Tuning a nanobody against an alpha/beta fold hydrolase

The starting design is a 126-residue nanobody that lays its long CDR3 loop along a strand of its target, an alpha/beta fold hydrolase from Actinomycetes. All structures and binding effects here are computed rather than measured, and may be mistaken.

Target sequence: DQHPMLAGMPAVGRFLDALGLPSVDIIGNSMGGMIGAQFAIAQPDRVRRLVTVGGIGRNILSPAPGEGIKLLQDFTEEPSRERLEAWLQSMVFDPATVTDQMREDRWEQATEPDTLASARLMYSRAAMEFGLAMQDKSEKRPLWADLHRIKAKTLITWGRDDRVSPVDMALLPMRTIPDVEVHVFPNCGHWVMIEQREAWERVVHEFLTRD

Starting nanobody: EVQLVESGGGLVQPGGSLRLSCAASGRTSSINYMAWFRQAPGQEREFVAGIRVSTDRTLYADSVRGRFTNSRDNSKNTLYLQMNSLRAEDTAVYYCAATERTSFGGGFIRIVVRYWGQGTLVTVSS

Backbone model:
């Protein structure tokens, strides 16, 4: 599981070049949505349609960071089964969506020493506070300021009850991406593609196959 | 790469029937969706019928619902369109399309590519 922020927008371009694909549709999940949008801004002729699943935009009404991010920070700073459970439950609307298999898989992955070290560098409270301070000093424009440059027809999908990236984040891209639709799923948290799999697939399929 | 070849087009009288075929070859194991589109002279290409490979679930444009049937032969990677009760407005070049979906970056990015055939002409005329 390679982290998409580590791969970044250039990796998308290299992948398309290696396969000889001049123009494609892109589906970006969470942080993958940010990378997909960055690619669509940088190489607009390479993206026909863009679909995102949560994660793109900026909090307008809700406080940042969201509840799920705070719980991830707690887990990352001092891992425990209790903190893992709290974080996993924040990812979903229906508590039953989190299975014992998911708990064990996530525990094994998240507490692997190299993975945990990387997560602490990226997500701990201190790391995120440092990152925000450095962003305030940066001359780079944030992604949300360039969304108006996206040429691709775009579908933003979101769980109504997402506690990681609250649904109000969708309001900014909804107002700024020139050709955009937004679909919000009720009774659905951050893991839209798991929690509302059939409905999400139906909506995305129609969007990618219409004229 | 995926290659699509349509066949079965021709001249038919109103009320008649035709069966179109679309044979897929190449890297077909990654195809997750196949569809028929059509384009009449001077018009934009429009969706006719689609089928999801994993479930064989079909979707139809309103203009053809009840008259056209989309189906697939798993063993031959061939998509069929049975067209019954044909009308003059069904005259068009019919194109087969296939969609490939590939995951990238641990599943955070999915790349979707659509391939097209060269088309087969259907003419409905008395």
């Amino acid at each position: 599981d390679q982290h998409p922020m580590l791969a970044g927008m250039p990796a998308v371009g290299r992948f398309l070049d290696a396969l000889g694909l001049p123009s494609v549709d892109i589906i970006g999940n969470s942080m993958g949505g940010m990378i997909g949008a960055q690619f669509a801004i940088a190489q607009p002729d390479r993206v026909r349609r863009l679909v995102t699943v949560g994660g793109i935009g900026r909090n307008i009404l809700s406080p940042a960071p969201g509840e799920g991010i705070k719980l991830l920070q707690d887990f990352t700073e001092e891992p425990s089964r209790e903190r893992l459970e709290a974080w996993l439950q924040s990812m979903v609307f229906d508590p039953a969506t989190v299975t014992d298999q998911m708990r064990e898989d996530r525990w094994e992955q998240a507490t692997e020493p190299d993975t945990l070290a990387s997560a602490r560098l990226m997500y701990s409270r201190a790391a995120m506070e440092f990152g925000l301070a450095m962003q305030d000093k940066s001359e780079k424009r944030p992604l949300w300021a360039d969304l108006h440059r996206i040429k691709a027809k775009t579908l933003i999908t979101w769980g109504r009850d997402d506690r990681v990236s609250p649904v109000d984040m969708a309001l900014l891209p909804m107002r700024t991406i020139p050709d955009v639709e937004v679909h919000v799923f009720p009774n659905c948290g951050h893991w839209v593609m798991i929690e509302q799999r059939e409905a999400w697939e139906r909506v995305v399929h129609e969007f990618l196959t219409r004229d | 790469e995926v290659q699509l070849v349509e066949s079965g087009g021709g001249l038919v009288q109103p009320g008649g029937s035709l069966r179109l075929s679309c044979a897929a070859s190449g890297r077909t194991s990654s195809i997750n969706y196949m569809a028929w589109f059509r384009q009449a002279p001077g018009q934009e290409r429009e969706f006719v019928a689609g089928i999801r490979v994993s479930t064989d679930r079909t979707l139809y444009a309103d203009s053809v619902r009840g008259r056209f049937t989309n189906s697939r032969d798993n063993s031959k990677n061939t998509l069929y369109l049975q067209m019954n009760s044909l009308r003059a407005e069904d005259t068009a070049v019919y194109y087969c399309a296939a969609t490939e979906r590939t995951s990238f970056g641990g599943g955070f990015i999915r790349i979707v590519v659509r391939y097209w055939g060269q088309g087969t002409l259907v003419t409905v005329s008395s």

Numbering runs sequentially along each chain, with no antibody scheme. Binder residues F108, R110 and V112 form backbone hydrogen bonds with target N29, I27 and D25, much like an added sheet strand. Nearby, binder T102, F104, I109, I111 and V113 cover a nonpolar target surface that includes V12, F15, L21, I26 and I35. Binder Y33 hydrogen-bonds to target H205, and binder R101 forms a salt bridge with target E201. Each step alters the current lead, meaning the best design so far, and is compared with it.

The first step combines G to L at position 106 with F to N at position 108, both in CDR3. Predicted binding is weaker, so neither is kept. G106 only grazes target D1 and Q2, while F108 rests on target P4 and bonds to N29. The variant cannot be placed reliably on the target, and either substitution could be responsible.

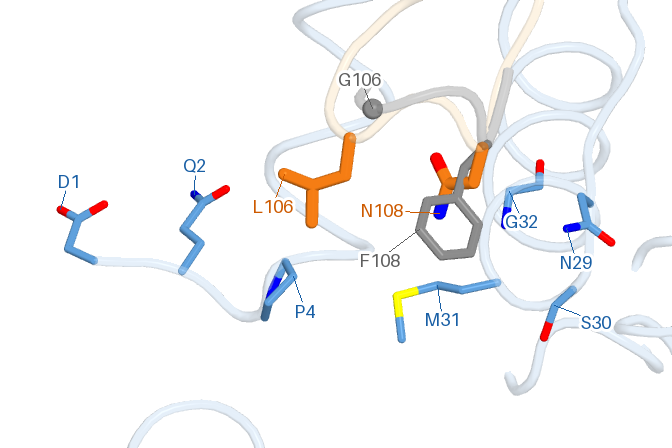
G to L at 106 and F to N at 108, with old side chains gray, new ones orange, and target residues, including D1, Q2, P4 and N29, blue. These views use one predicted model apiece and draw its polar contacts as dashes; the text follows the consensus of the predictions, so the two can differ.

Next comes R to N at position 57, in CDR2. Predicted binding is about the same, and the starting design stays. The arginine just brushes target E198 and the asparagine finds no lasting partner, so little seems to be at stake.

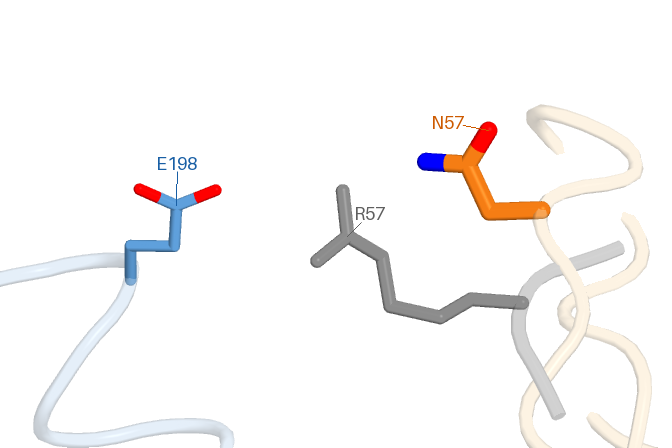
R to N at 57, with target E198.

Changing F to L at position 104, in CDR3, has a neutral predicted effect and is not adopted. The ring lies across A11, V12 and F15 on a target helix, whereas leucine reaches only F15. Meanwhile, binder I109 picks up target I26 and binder I111 loses target L16. A smaller nonpolar side chain apparently serves about as well.

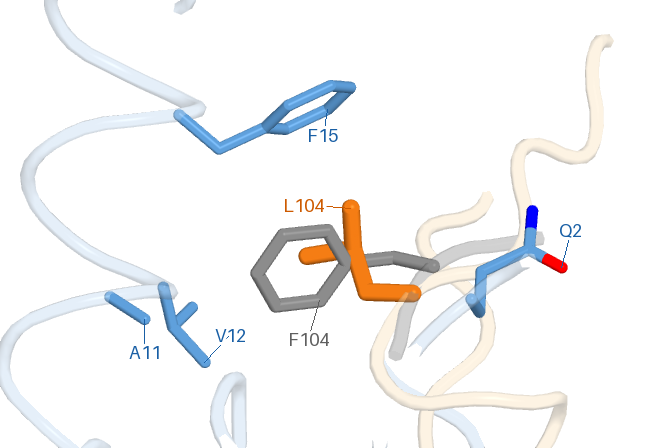
F to L at 104, with target A11, V12 and F15.

With R to F at position 114, at the end of CDR3, predicted binding is stronger, and this becomes the current lead. The arginine hydrogen-bonds to the backbone of target L208 but holds its positive charge close to target R48. Phenylalanine instead settles against target L208 and T209, probably relieving repulsion while adding nonpolar contact. Elsewhere, binder framework residue R45 gains a salt bridge to target D211. The improvement comes even though binder R101 loses its bridge to target E201, and binder Y33 and V112 stop packing against target H205 and D25, respectively.

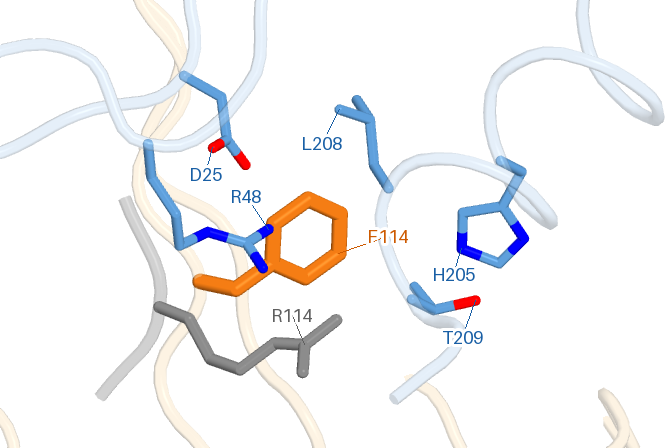
R to F at 114, with target R48, L208 and T209.

For G to F at position 105, in CDR3, the predicted effect is negative, and glycine stays. It has no steady partner on the target, and the variant's placement is uncertain, so contacts do not explain the result. The loop may need glycine's flexibility or small size.

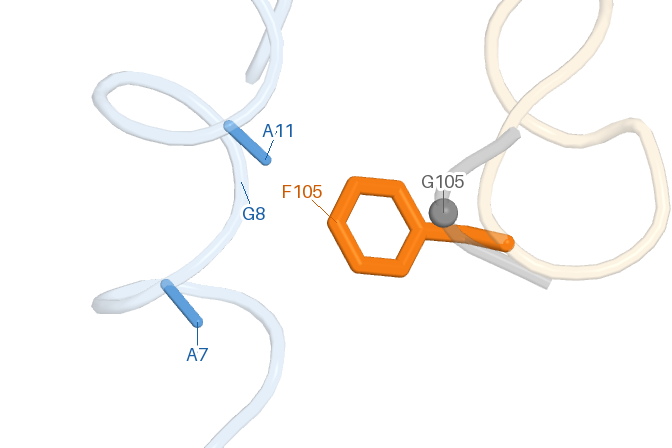
G to F at 105, with target A7, G8 and A11.

Substituting F to Y at position 104 makes predicted binding much weaker, so the current lead stands. Tyrosine adds only a hydroxyl to the ring covering target A11, V12 and F15, yet no dependable complex emerges. Since leucine is tolerated here, a plausible reading is that the site accepts a smaller nonpolar group but not a longer one with a polar tip.

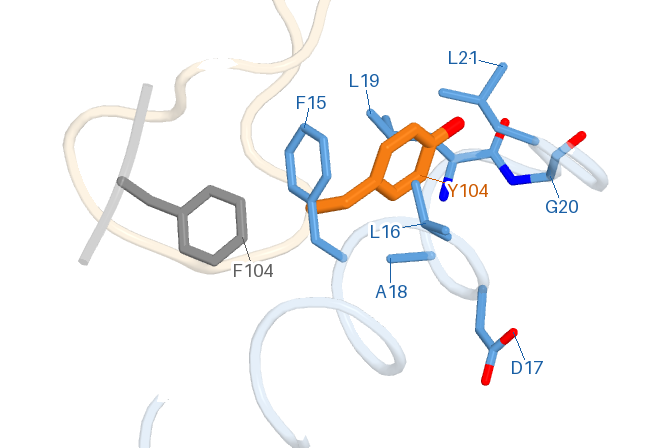
F to Y at 104, overlaid on the earlier design's pose, with target F15, L16, L19 and L21.

Another step pairs R to K at position 27, in CDR1, with I to V at position 109, in CDR3. The predicted effect is strongly negative, and both are dropped. Binder R27 only skims target L21, while I109 sits against target G32 and I35. Shortening I109 might leave a gap, but the variant has no trustworthy placement and the two effects cannot be separated.

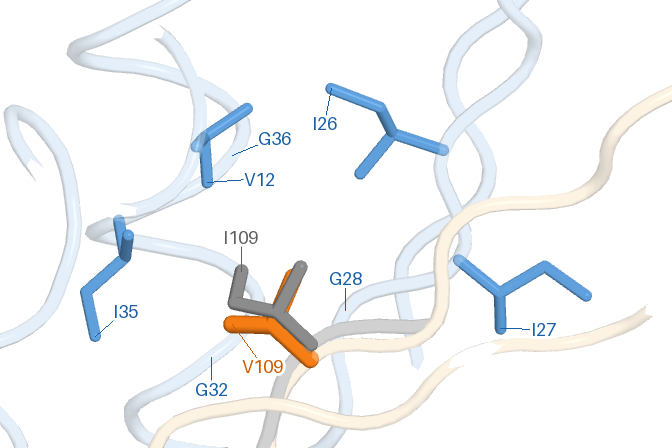
I to V at 109, with target V12, I26, G32 and I35.

Combining F to L at position 108 with V to H at position 112 gives weaker predicted binding, leaving the current lead in place. Besides their backbone bonds, F108 now contacts target S30 and M31, and V112 leans on target I27. The variant's docking is unresolved. Valine suits strands, so replacing it could disturb the pairing, though leucine may also contribute.

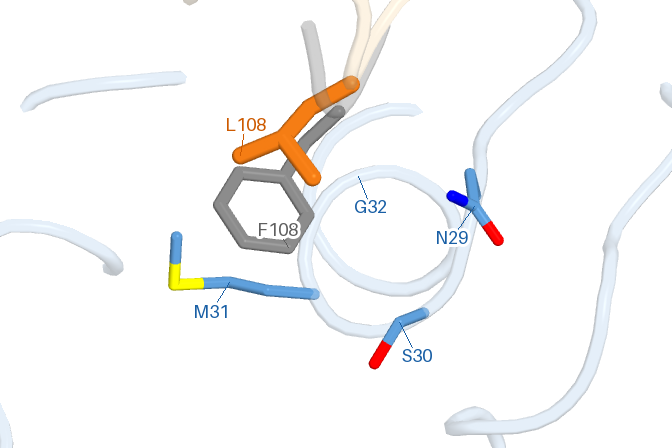
F to L at 108, with target N29, S30, M31 and G32.

After F to L at position 114, predicted binding is essentially unchanged, and phenylalanine is retained. Leucine keeps contact with target T209 but not L208, and binder V113 slips off target V24. This supports the idea that the earlier gain comes from trading a positive charge for a nonpolar group, with no special need for a ring.

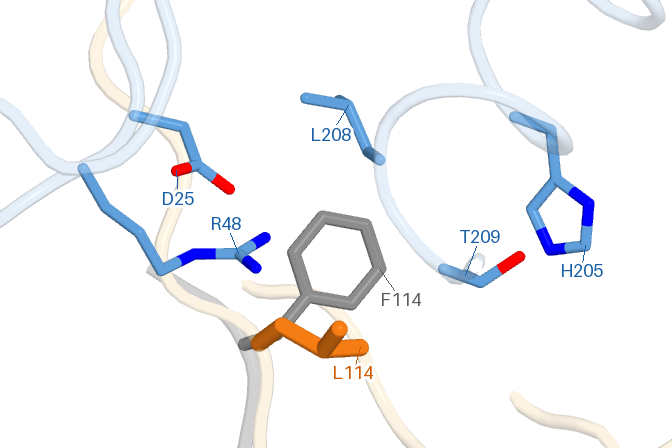
F to L at 114, with target R48, L208 and T209.

The substitution T to E at position 102, in CDR3, has a large negative predicted effect and is discarded. Threonine rests on target F15, while the glutamate variant cannot be positioned with confidence. Pulling a charged group out of water onto this oily surface is probably costly.

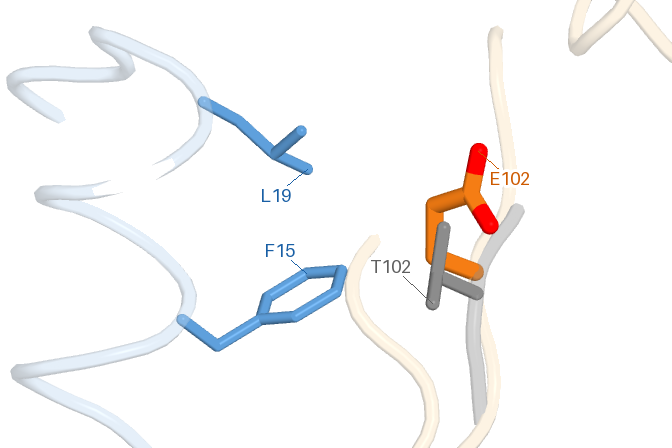
T to E at 102, with target F15 and L19.

Then F to W at position 108 is tried with I to L at position 111. Predicted binding is much weaker, and neither carries forward. F108 lies by target S30 and M31, and I111 nestles among target F15, L16, V24 and I26. Tryptophan's bulk or leucine's different branching could spoil the fit, but there is no reliable structure to tell which.

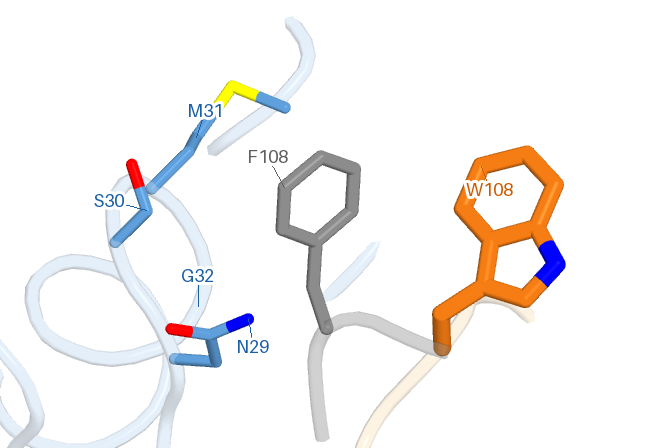
F to W at 108, overlaid on the earlier design's pose, with target N29, S30, M31 and G32.

When F to V at position 108 accompanies F to H at position 114, the predicted effect is negative, so the current lead holds. Valine shrinks the side chain beside target S30 and M31, and histidine makes the ring facing target L208 and T209 more polar. Either could matter, as the new contacts are uncertain.

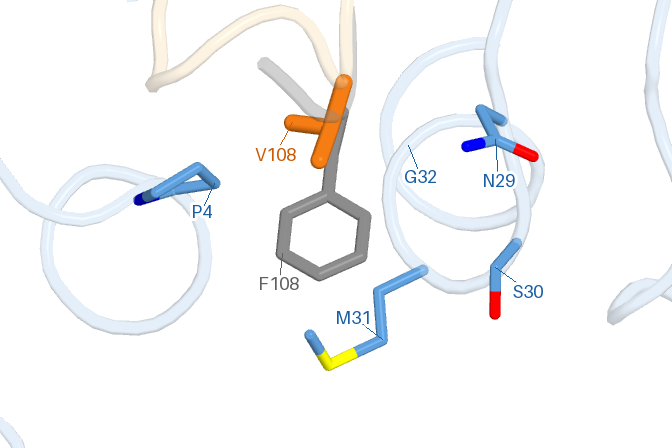
F to V at 108, with target P4, N29, S30 and M31.

The next step joins T to F at position 102 with I to M at position 109. Predicted binding is much stronger, and both enter the current lead. Where threonine meets only target F15, phenylalanine also spans L19 and L21. Methionine keeps isoleucine's contacts with target G32 and I35, and its longer, flexible chain reaches V12 and I26. Fuller coverage of the nonpolar surface is the likely reason, though neither substitution can take the credit alone. Binder R27 also gains a hydrogen bond to the backbone of target L19, and binder Y33 again bonds to and lies against target H205. Binder R110 and V112 give up their packing against target I27.

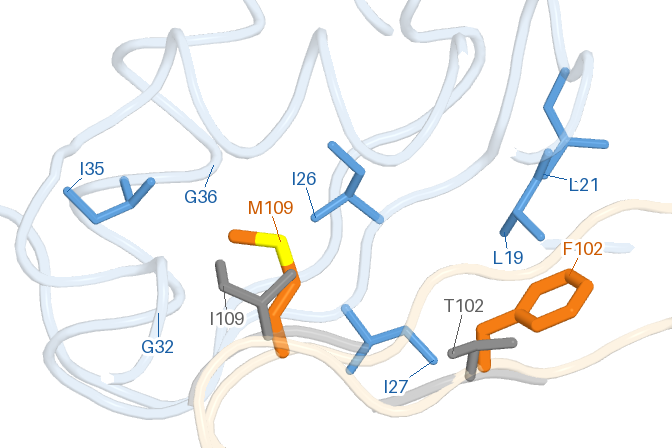
T to F at 102 and I to M at 109, with target L19, L21, I26, G32 and I35.

Making F to S at position 108 leaves predicted binding about level, and phenylalanine remains. The ring's contact, now with target M5, disappears, but serine preserves the backbone bond to target N29. In this design, the backbone seems to matter more than the side chain. The earlier losses involving position 108 may therefore owe something to the accompanying substitutions.

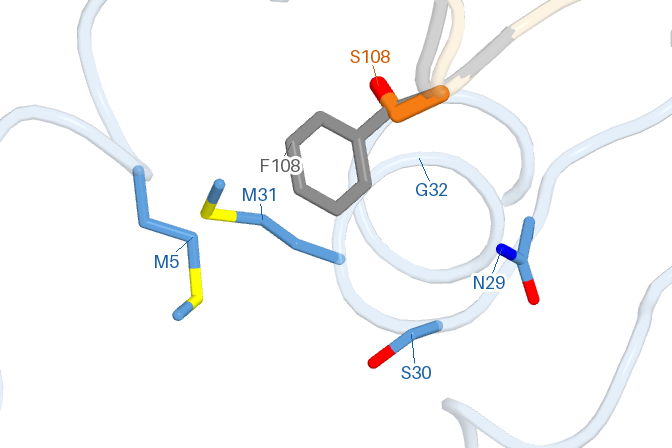
F to S at 108, with target M5, N29, S30 and M31.

With Y to E at position 33, in CDR1, predicted binding is weaker, so tyrosine is kept. It offers target H205 both a hydrogen bond and a ring to lie against. Glutamate makes no stable contact, which plausibly accounts for the loss.

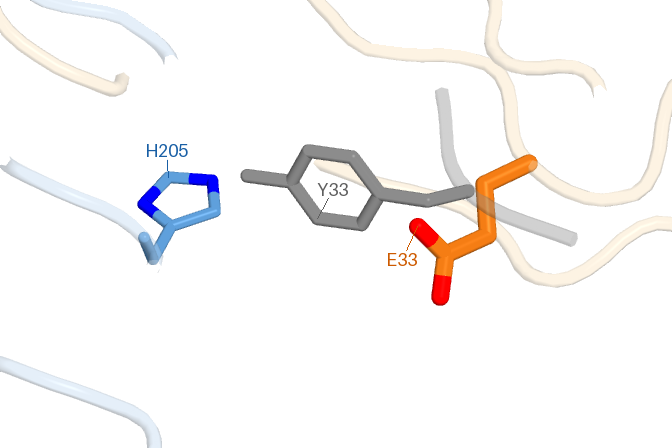
Y to E at 33, with target H205.

The best design overall carries T to F at position 102, I to M at position 109 and R to F at position 114. Its predicted binding is much stronger than the starting design's, and its interface is modelled with confidence.

Final nanobody: EVQLVESGGGLVQPGGSLRLSCAASGRTSSINYMAWFRQAPGQEREFVAGIRVSTDRTLYADSVRGRFTNSRDNSKNTLYLQMNSLRAEDTAVYYCAATERFSFGGGFMRIVVFYWGQGTLVTVSS

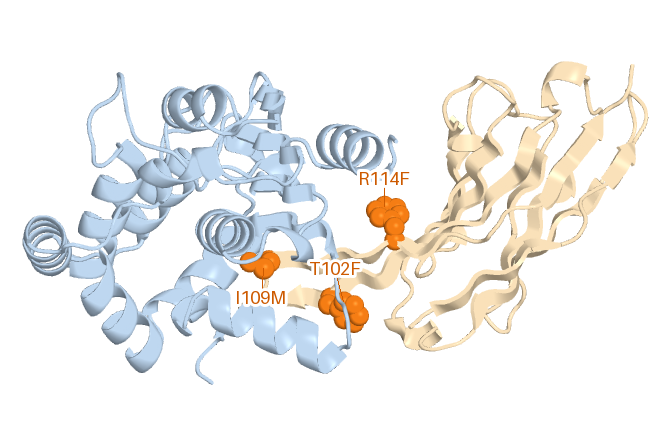
The final complex, with the target pale blue, the binder pale orange, and side chains that differ from the start as orange spheres.

Against this target, the predictions favor a CDR3 whose backbone at positions 108, 110 and 112 pairs with target N29, I27 and D25, while nonpolar side chains cover the neighboring surface. That means F102 together with M109, phenylalanine or leucine at 104, and I111 and V113 left in place. Position 114 is best nonpolar, with phenylalanine or leucine facing target T209, while position 108 can accept serine. Outside CDR3, binder Y33 holds target H205, supported by framework residues F37, R45 and F47 along the target's C-terminal end.

The predictions argue against a positive charge near target R48, glutamate at binder positions 33 or 102, tyrosine at 104, and phenylalanine in place of G105. Even conservative substitutions at 109 and 111 deserve caution, since valine and leucine there, respectively, each belong to a pair with much weaker predicted binding.